Engineer: The target is a nuclear transport factor 2 family protein from Microvirga.

Target sequence: MPMTRTGALVAGLLFWGVSGPAAGQTMPAEQLMEADRAFNAMGQREGVGKAFIAYAADAPIMLRPPNMPILGKAELVEVFSKVTDSSLTWEPLKAEIAGSQDLGYTFGRYKVHQNGEVKLHGAYVTIWKKQPDGSWKYVLDGGGATPREVQKP

Starting minibinder: GKVRIVIEKLPQIEPMAKAYLVKLYRVEDGEELAEMVMYVTPKGELYPEIVDGEFSEEIIKEIIRRVKKLE

A model of the two together, with the target as the first chain:
Amino acid sequence: MPMTRTGALVAGLLFWGVSGPAAGQTMPAEQLMEADRAFNAMGQREGVGKAFIAYAADAPIMLRPPNMPILGKAELVEVFSKVTDSSLTWEPLKAEIAGSQDLGYTFGRYKVHQNGEVKLHGAYVTIWKKQPDGSWKYVLDGGGATPREVQKP
Amino acid sequence: GKVRIVIEKLPQIEPMAKAYLVKLYRVEDGEELAEMVMYVTPKGELYPEIVDGEFSEEIIKEIIRRVKKLE
Repeated sequence: MPMTRTGALVAGLLFWGVSGPAAGQTMPAEQLMEADRAFNAMGQREGVGKAFIAYAADAPIMLRPPNMPILGKAELVEVFSKVTDSSLTWEPLKAEIAGSQDLGYTFGRYKVHQNGEVKLHGAYVTIWKKQPDGSWKYVLDGGGATPREVQKP
Repeated sequence: GKVRIVIEKLPQIEPMAKAYLVKLYRVEDGEELAEMVMYVTPKGELYPEIVDGEFSEEIIKEIIRRVKKLE
């Protein structure tokens, strides 16, 4: 007795459709890793300034030694709207998330590129907060130069 | 020994300051001895960030003099 196409298709569709990508079940800390990678990808695609503006929460703090910290969205937009290149790249190496699952950090490394060469290495910490719409935006960012490329902890 | 100072302007990735990469090399064998980033604020203030190694007072004064000429 041949199995009906409807029975086989429904079982196959439900199985394959329900078994969709694990992205919907990303481990909590990996969500921060993915947010930070998307942040960098936007920086490469659209420029670093636009990425820093787009990923900022409502009241961001940015540590910018030797300068005073950038405090708040209005100042951050004013300052970063002038940064249009993609010479800065970064990648997260570690993330931890609070038990509330709405606040955590990424720790990573950055590089400054010029003329096809890496001119400067650094390390950074970005603190992320989950927004009402479920997206992640940074509330604090800071870092500093290192003599060599930072390794995964 | 003799030291060679190399100064290179970095891309403007720090929106509030210009940045100059400064490296010291031993002249004899080209070994990199030290590294700093010299920042120049909009008000013209210079701030060194030591990244690696050591800089004598005389070398820091010379770096400042050269960076001011580049401005």

Analyst: Every structure and binding effect here is a computed estimate, presumably reasonable but never measured.

Engineer: In the binder, Leu10 touches target Lys119, Tyr39 target Pro66, and Asp52 target Pro147. Is a variant with L10D, Y39S and D52Q predicted to be tighter or looser than the start?

Analyst: Much looser, by prediction, so the start remains the incumbent. No reliable bound arrangement emerges. Losing the leucine and the aromatic ring may remove useful packing, but the replacements cannot be judged separately.

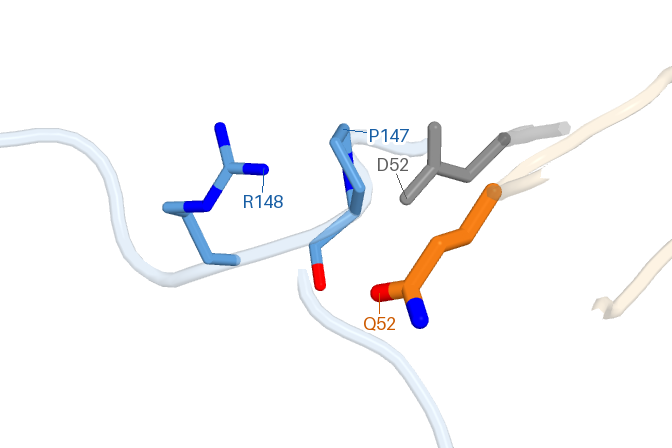
D52Q near target Pro147 and Arg148, with the old side chain gray, the new one orange and target residues blue. In every panel, a dashed line is a polar contact in that particular model; the text goes by what most predictions agree on, which may be fewer bonds.

Engineer: Take E8Q, L10Y, A17K and E35F. Binder Glu8 forms a salt bridge with target Lys119, which Leu10 also touches. Ala17 grazes target Asn67, and Glu35 target Leu120 and Pro147. Does this variant bind more poorly, as my colleague predicts?

Analyst: Yes, predicted binding is far poorer. The binder's placement is too uncertain to read contacts, though neutralizing Glu8 would forfeit its charge pairing.

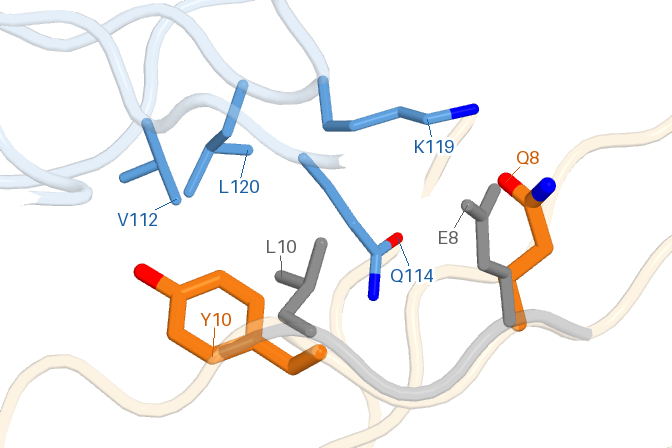
L10Y and E8Q near target Val112, Gln114, Lys119 and Leu120.

Engineer: How would E8A, E35V, Y39V and E49K change the interaction? Binder Glu8, Glu35 and Tyr39 sit as before, and Glu49 brushes target Gly144 and Ala145.

Analyst: They are predicted to weaken it greatly, and no dependable complex appears. Removing both the Glu8 salt bridge and the Tyr39 ring is a plausible cause.

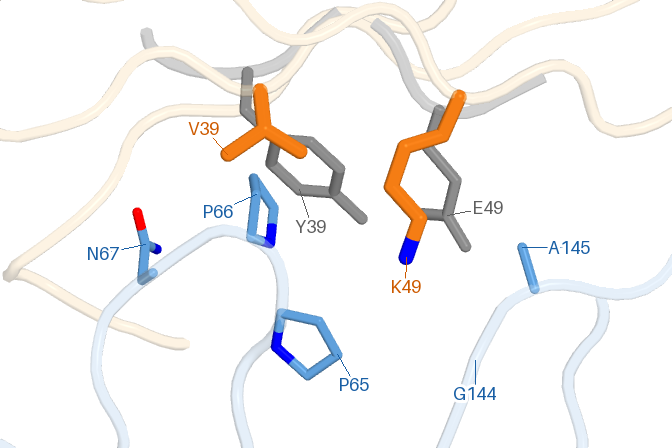
Y39V and E49K near target Pro66, Gly144 and Ala145.

Engineer: Do M16L, Y47H and K61Q improve modelled binding? Binder loop residue Met16 touches target Val79, Tyr47 rests on target Pro66, and helical Lys61 has no steady partner.

Analyst: Yes, predicted binding goes up, and this becomes the incumbent. Leu16 keeps target Val79 and adds Asn67 and Ile70, while His47 stays on Pro66 and Gln61 remains uninvolved. Leucine may fill this largely nonpolar patch better, though its effect is not isolated.

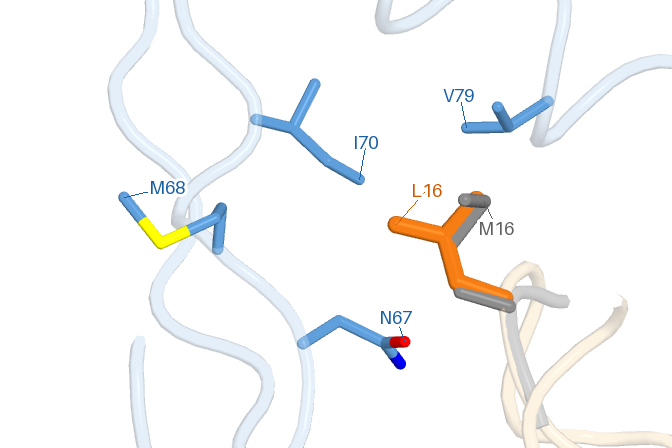
M16L near target Asn67, Ile70 and Val79.

Engineer: Against this incumbent, would P15A, L21Y and V37I be expected to raise or lower binding? Binder Pro15 lies on target helix residues Val79 and Phe80, Leu21 on target Lys119, and Val37 on target Leu120.

Analyst: Lower it sharply, the prediction says. Tyr21 and Ile37 both touch target Leu120, but Ala15 has no lasting contact, Leu16 leaves target Ile70, and binder Lys9 loses its backbone hydrogen bond to target Gln114. Proline's rigidity may hold the whole loop in place.

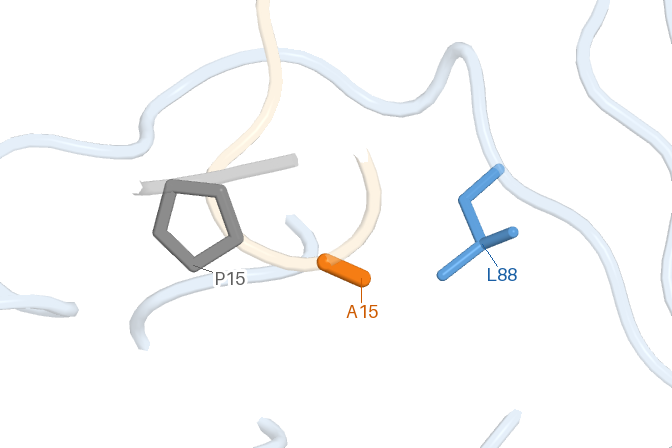
P15A near target Leu88, with the old binder laid onto the new pose.

Engineer: Is the prediction tighter or looser after L16V and D52E? Binder Leu16 spans target Asn67, Ile70 and Val79, while Asp52 touches target Pro147 and here pairs with Arg148.

Analyst: Looser, as modelled. Glu52 preserves both interactions, but Val16 reaches only Val79, suggesting that valine is too short.

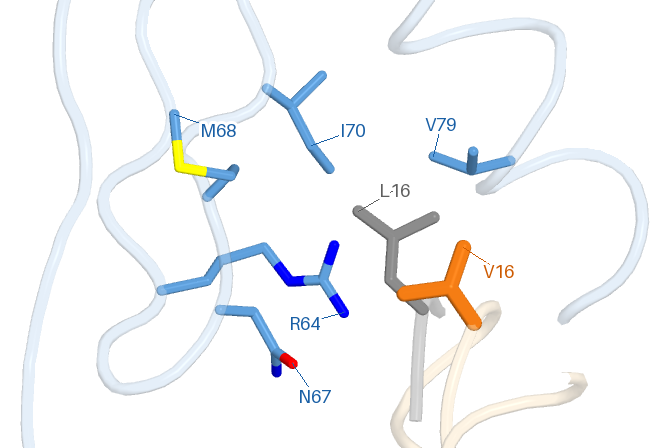
L16V near target Asn67, Ile70 and Val79.

Engineer: Binder loop residue Ile13 touches target Leu88 and Val112, and Glu35 skims target Lys119, Leu120 and Pro147. Is the I13V and E35M variant expected to be tighter or looser?

Analyst: Tighter in the prediction, so both carry forward. Val13 keeps its partners and adds target Ser87, while Met35 only skims Leu120 and Pro147. The smaller valine may seat the loop better, or removing a charge beside nonpolar residues may help.

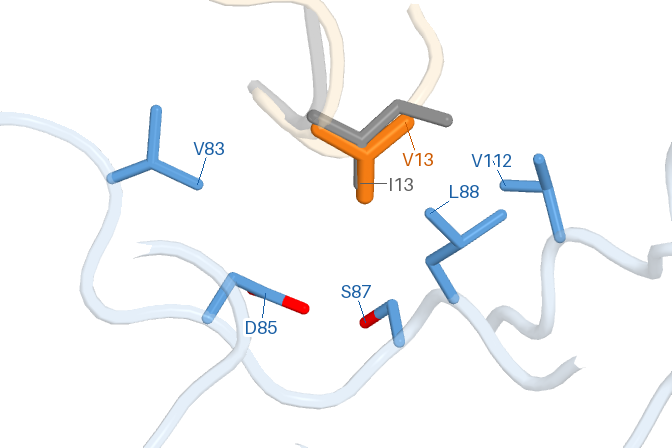
I13V near target Ser87, Leu88 and Val112.

Engineer: Binder Pro11 rests on target Ser87, Val112 and Gln114, and Glu14 forms a salt bridge with target Arg64. My colleague expects poorer binding with P11E and E14D. Your opinion?

Analyst: The prediction agrees. Asp14 keeps the bridge and Glu11 makes a backbone hydrogen bond to Gln114, but the proline's packing disappears and Val13 leaves target Ser87 and Leu88. New contacts elsewhere apparently fail to compensate.

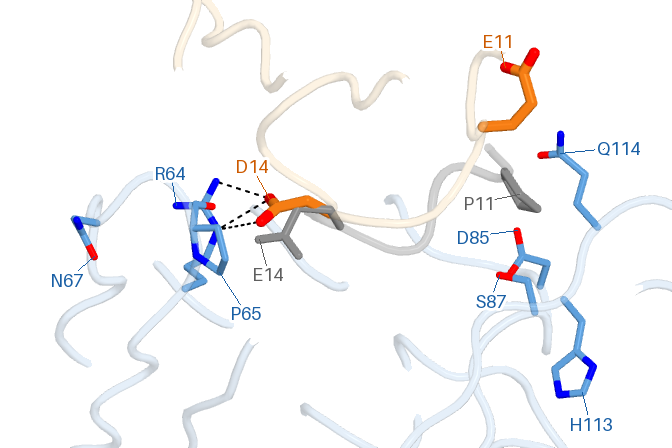
P11E and E14D near target Arg64, Ser87 and Gln114.

Engineer: How would M35E and H47E change the interaction? Binder Met35 grazes target Leu120 and Pro147, and His47 sits on target Pro66.

Analyst: They are expected to weaken it. Glu47 still meets Pro66 and Glu35 stays peripheral, while Val13 loses target Val112. Burying carboxylates even partly against nonpolar surface may cost too much hydration.

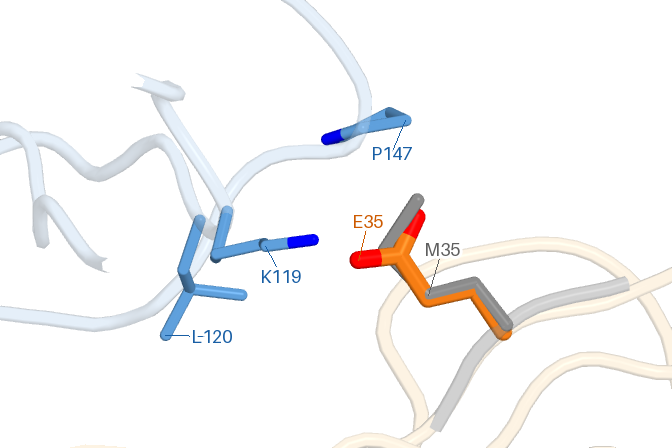
M35E near target Lys119, Leu120 and Pro147.

Engineer: Do K9L, Q12L, L16I and D52N make predicted binding better? Binder Lys9 bonds to target Gln114, Gln12 brushes target Val83 and Asp85, Leu16 fills its patch, and Asp52 touches target Pro147.

Analyst: No, computed binding is worse. Leu9 keeps the backbone bond, and Leu12 and Asn52 keep their neighbors. Ile16 retains target Ile70 but trades Asn67 and Val79 for Arg64, so branching nearer the backbone may fit less well.

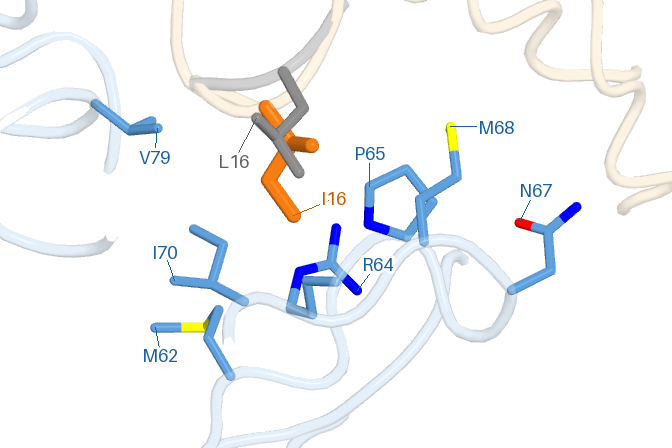
L16I near target Arg64, Asn67, Ile70 and Val79.

Engineer: Would H47L and V51N be expected to raise or lower binding? On the binder's fourth strand, His47 meets target Pro66, and Val51 covers target Ala145, Thr146 and Pro147.

Analyst: A large drop is predicted. Leu47 keeps Pro66. Asn51 touches Ala145 and hydrogen bonds to its backbone, but loses Thr146 and Pro147. That bond probably cannot replace valine's nonpolar fit.

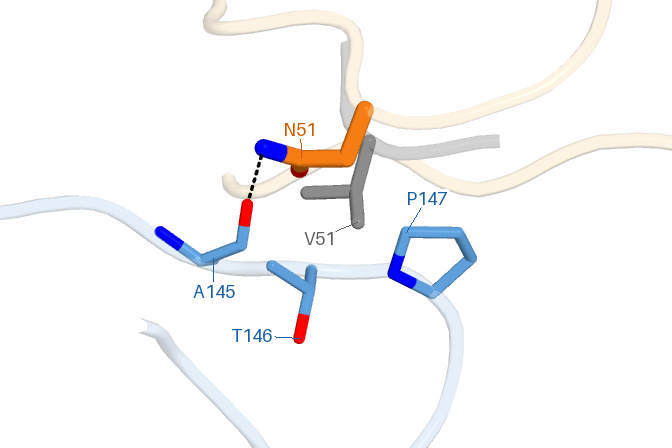
V51N near target Ala145, Thr146 and Pro147.

Engineer: Tighter or looser predicted binding after P11A and E14S? These replace the binder proline on target Ser87, Val112 and Gln114, and the glutamate paired with target Arg64.

Analyst: Far looser, as computed. Ala11 offers only a backbone hydrogen bond to Gln114, and Ser14 merely grazes target Pro65. Losing packing and charge pairing together probably leaves the loop poorly anchored.

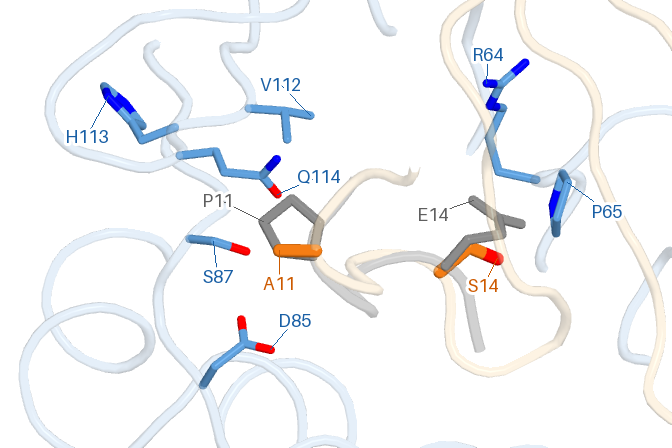
P11A and E14S near target Arg64, Pro65, Ser87 and Gln114.

Engineer: Is a variant with E14N, L16M, M35E and H47M modelled as tighter or looser? Binder Glu14 pairs with target Arg64, Leu16 spans target Asn67, Ile70 and Val79, Met35 skims target Leu120 and Pro147, and His47 meets target Pro66.

Analyst: Looser, by prediction. Binder Asn14 hydrogen bonds to the backbone of target Arg64, Met16 misses target Asn67, Glu35 stays marginal, and Met47 shifts to target Met68. The lost salt bridge may contribute, as may the two reversions.

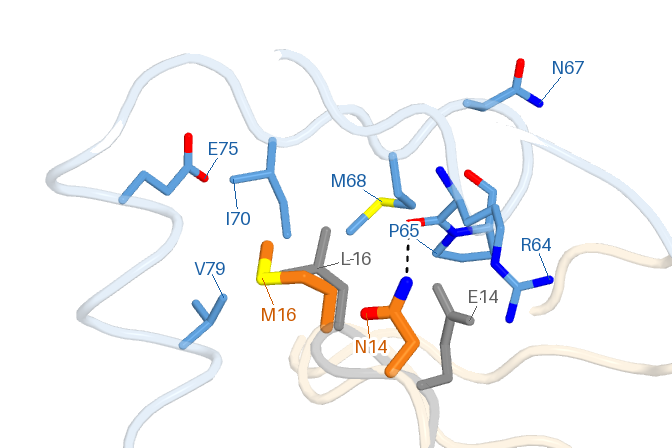
L16M and E14N near target Arg64, Asn67, Ile70 and Val79.

Engineer: K18T, L33V, P42K and E57D replace binder residues with no steady target contact, on two strands, a loop and the helix. Is computed binding poorer, as my colleague suspects?

Analyst: No, it is predicted to be stronger, making this the incumbent. Binder Leu10 gains target Leu120, and Val13 exchanges target Val112 for Asp85. Lys42 lies near target Lys82, normally an unfavorable pairing, and the other new residues stay off the interface. The contacts do not clearly explain the gain.

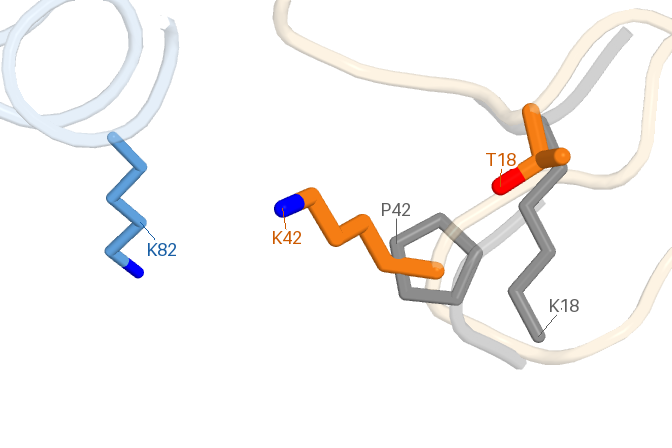
P42K and K18T, shown with target Lys82.

Engineer: How would E8F, K9L, Q12M and L21V change the interaction? Binder Glu8 and Leu21 both contact target Lys119, Lys9 bonds to target Gln114, and Gln12 brushes target Val83 and Asp85.

Analyst: They are expected to weaken it greatly. Leu9 and Met12 behave as before, but Phe8 hardly reaches Lys119, and Val21 moves onto target Leu120, which binder Val37 loses. Releasing Lys119 is the likeliest cause.

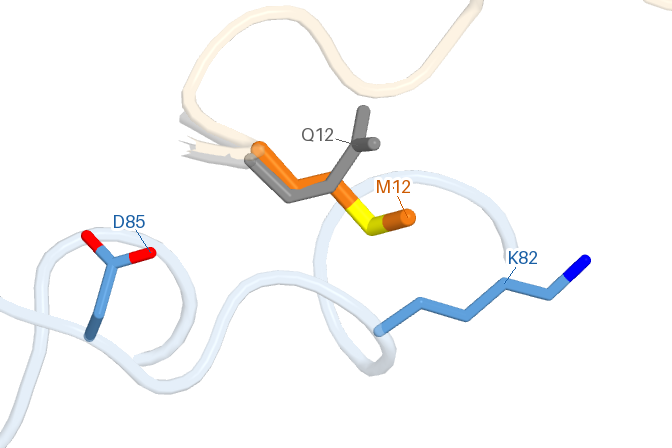
Q12M near target Lys82 and Asp85.

Engineer: Do L16V, V51T and D52E improve predicted binding? Binder Leu16 occupies its usual patch, Val51 covers target Ala145 through Pro147, and Asp52 touches Pro147.

Analyst: No, modelled binding falls. Val16 keeps only target Val79, and Thr51 only Ala145. Glu52 gains a salt bridge to target Arg148, which seemingly cannot offset the lost packing.

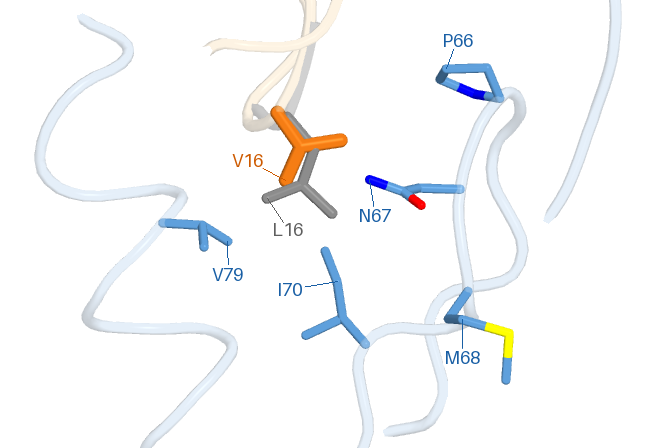
L16V near target Asn67, Ile70 and Val79.

Engineer: Would E8F, E14A, L16N and D52N be expected to raise or lower binding? The binder glutamates pair with target Lys119 and Arg64, while Leu16 and Asp52 sit as before.

Analyst: Lower it steeply, according to the prediction. Both salt bridges vanish and Asn16 only brushes target Asn67 and Val79, though Asn52 keeps target Pro147. The charge and packing losses probably add up.

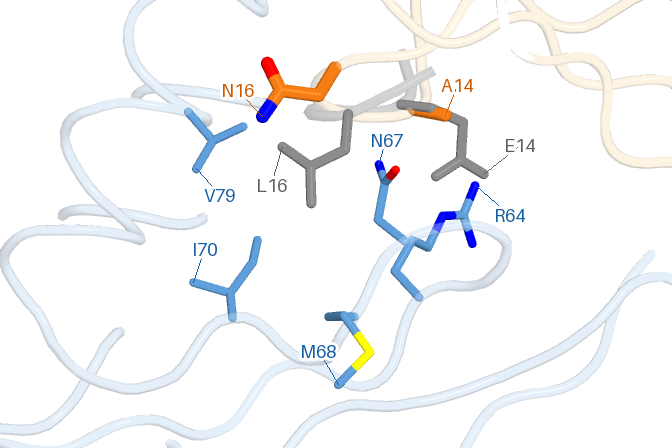
L16N and E14A near target Arg64, Asn67 and Val79.

Engineer: Tighter or looser computed binding after P11Y, E14F and Y39I? Binder Pro11 lies on target Ser87, Val112 and Gln114, Glu14 pairs with target Arg64, and Tyr39 covers target Pro66.

Analyst: Much looser, as modelled. Tyr11 holds only Gln114, Phe14 lies against target Arg64 and Pro65 without charge pairing, and Ile39 shifts to Pro65. Val13 also loses target Asp85 and Ser87, suggesting that the bulky rings unseat the loop.

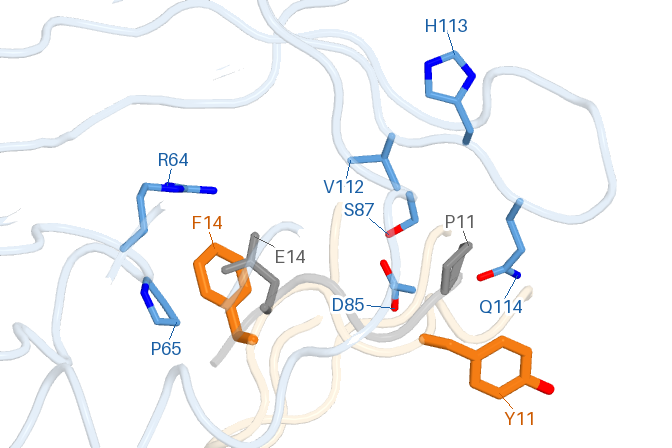
P11Y and E14F near target Arg64, Pro65, Ser87 and Gln114.

Engineer: Which design is best overall?

Analyst: The one carrying I13V, M16L, K18T, L33V, E35M, P42K, Y47H, E57D and K61Q, predicted to bind far better than the start.

Its sequence: GKVRIVIEKLPQVEPLATAYLVKLYRVEDGEEVAMMVMYVTKKGELHPEIVDGEFSDEIIQEIIRRVKKLE

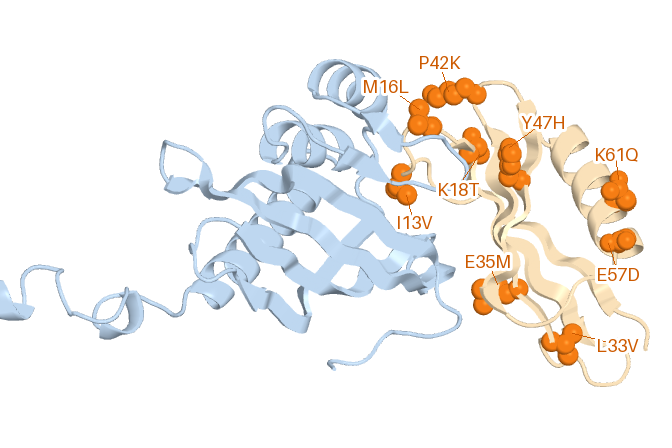
The final complex, with the target pale blue, the binder pale orange and side chains that differ from the start as orange spheres.

Engineer: What does this target want from a binder?

Analyst: The predictions favor a compact, mostly nonpolar binder loop: Pro11 and Val13 around target Ser87, Pro15 on target Val79 and Phe80, and Leu16 across target Asn67, Ile70 and Val79. They favor glutamates at binder positions 8 and 14 for target Lys119 and Arg64, with a backbone bond from position 9 to target Gln114. On the binder's strands, they favor Leu21 against target Lys119, Tyr39 and His47 on target Pro66, and Val51 along target Ala145 to Pro147.

Replacements always come in groups here, so single-position preferences are inferences. Still, the predictions argue against replacing Pro11 or Pro15, neutralizing Glu8 or Glu14, reshaping Leu16, making position 51 polar, or putting acids at both 35 and 47.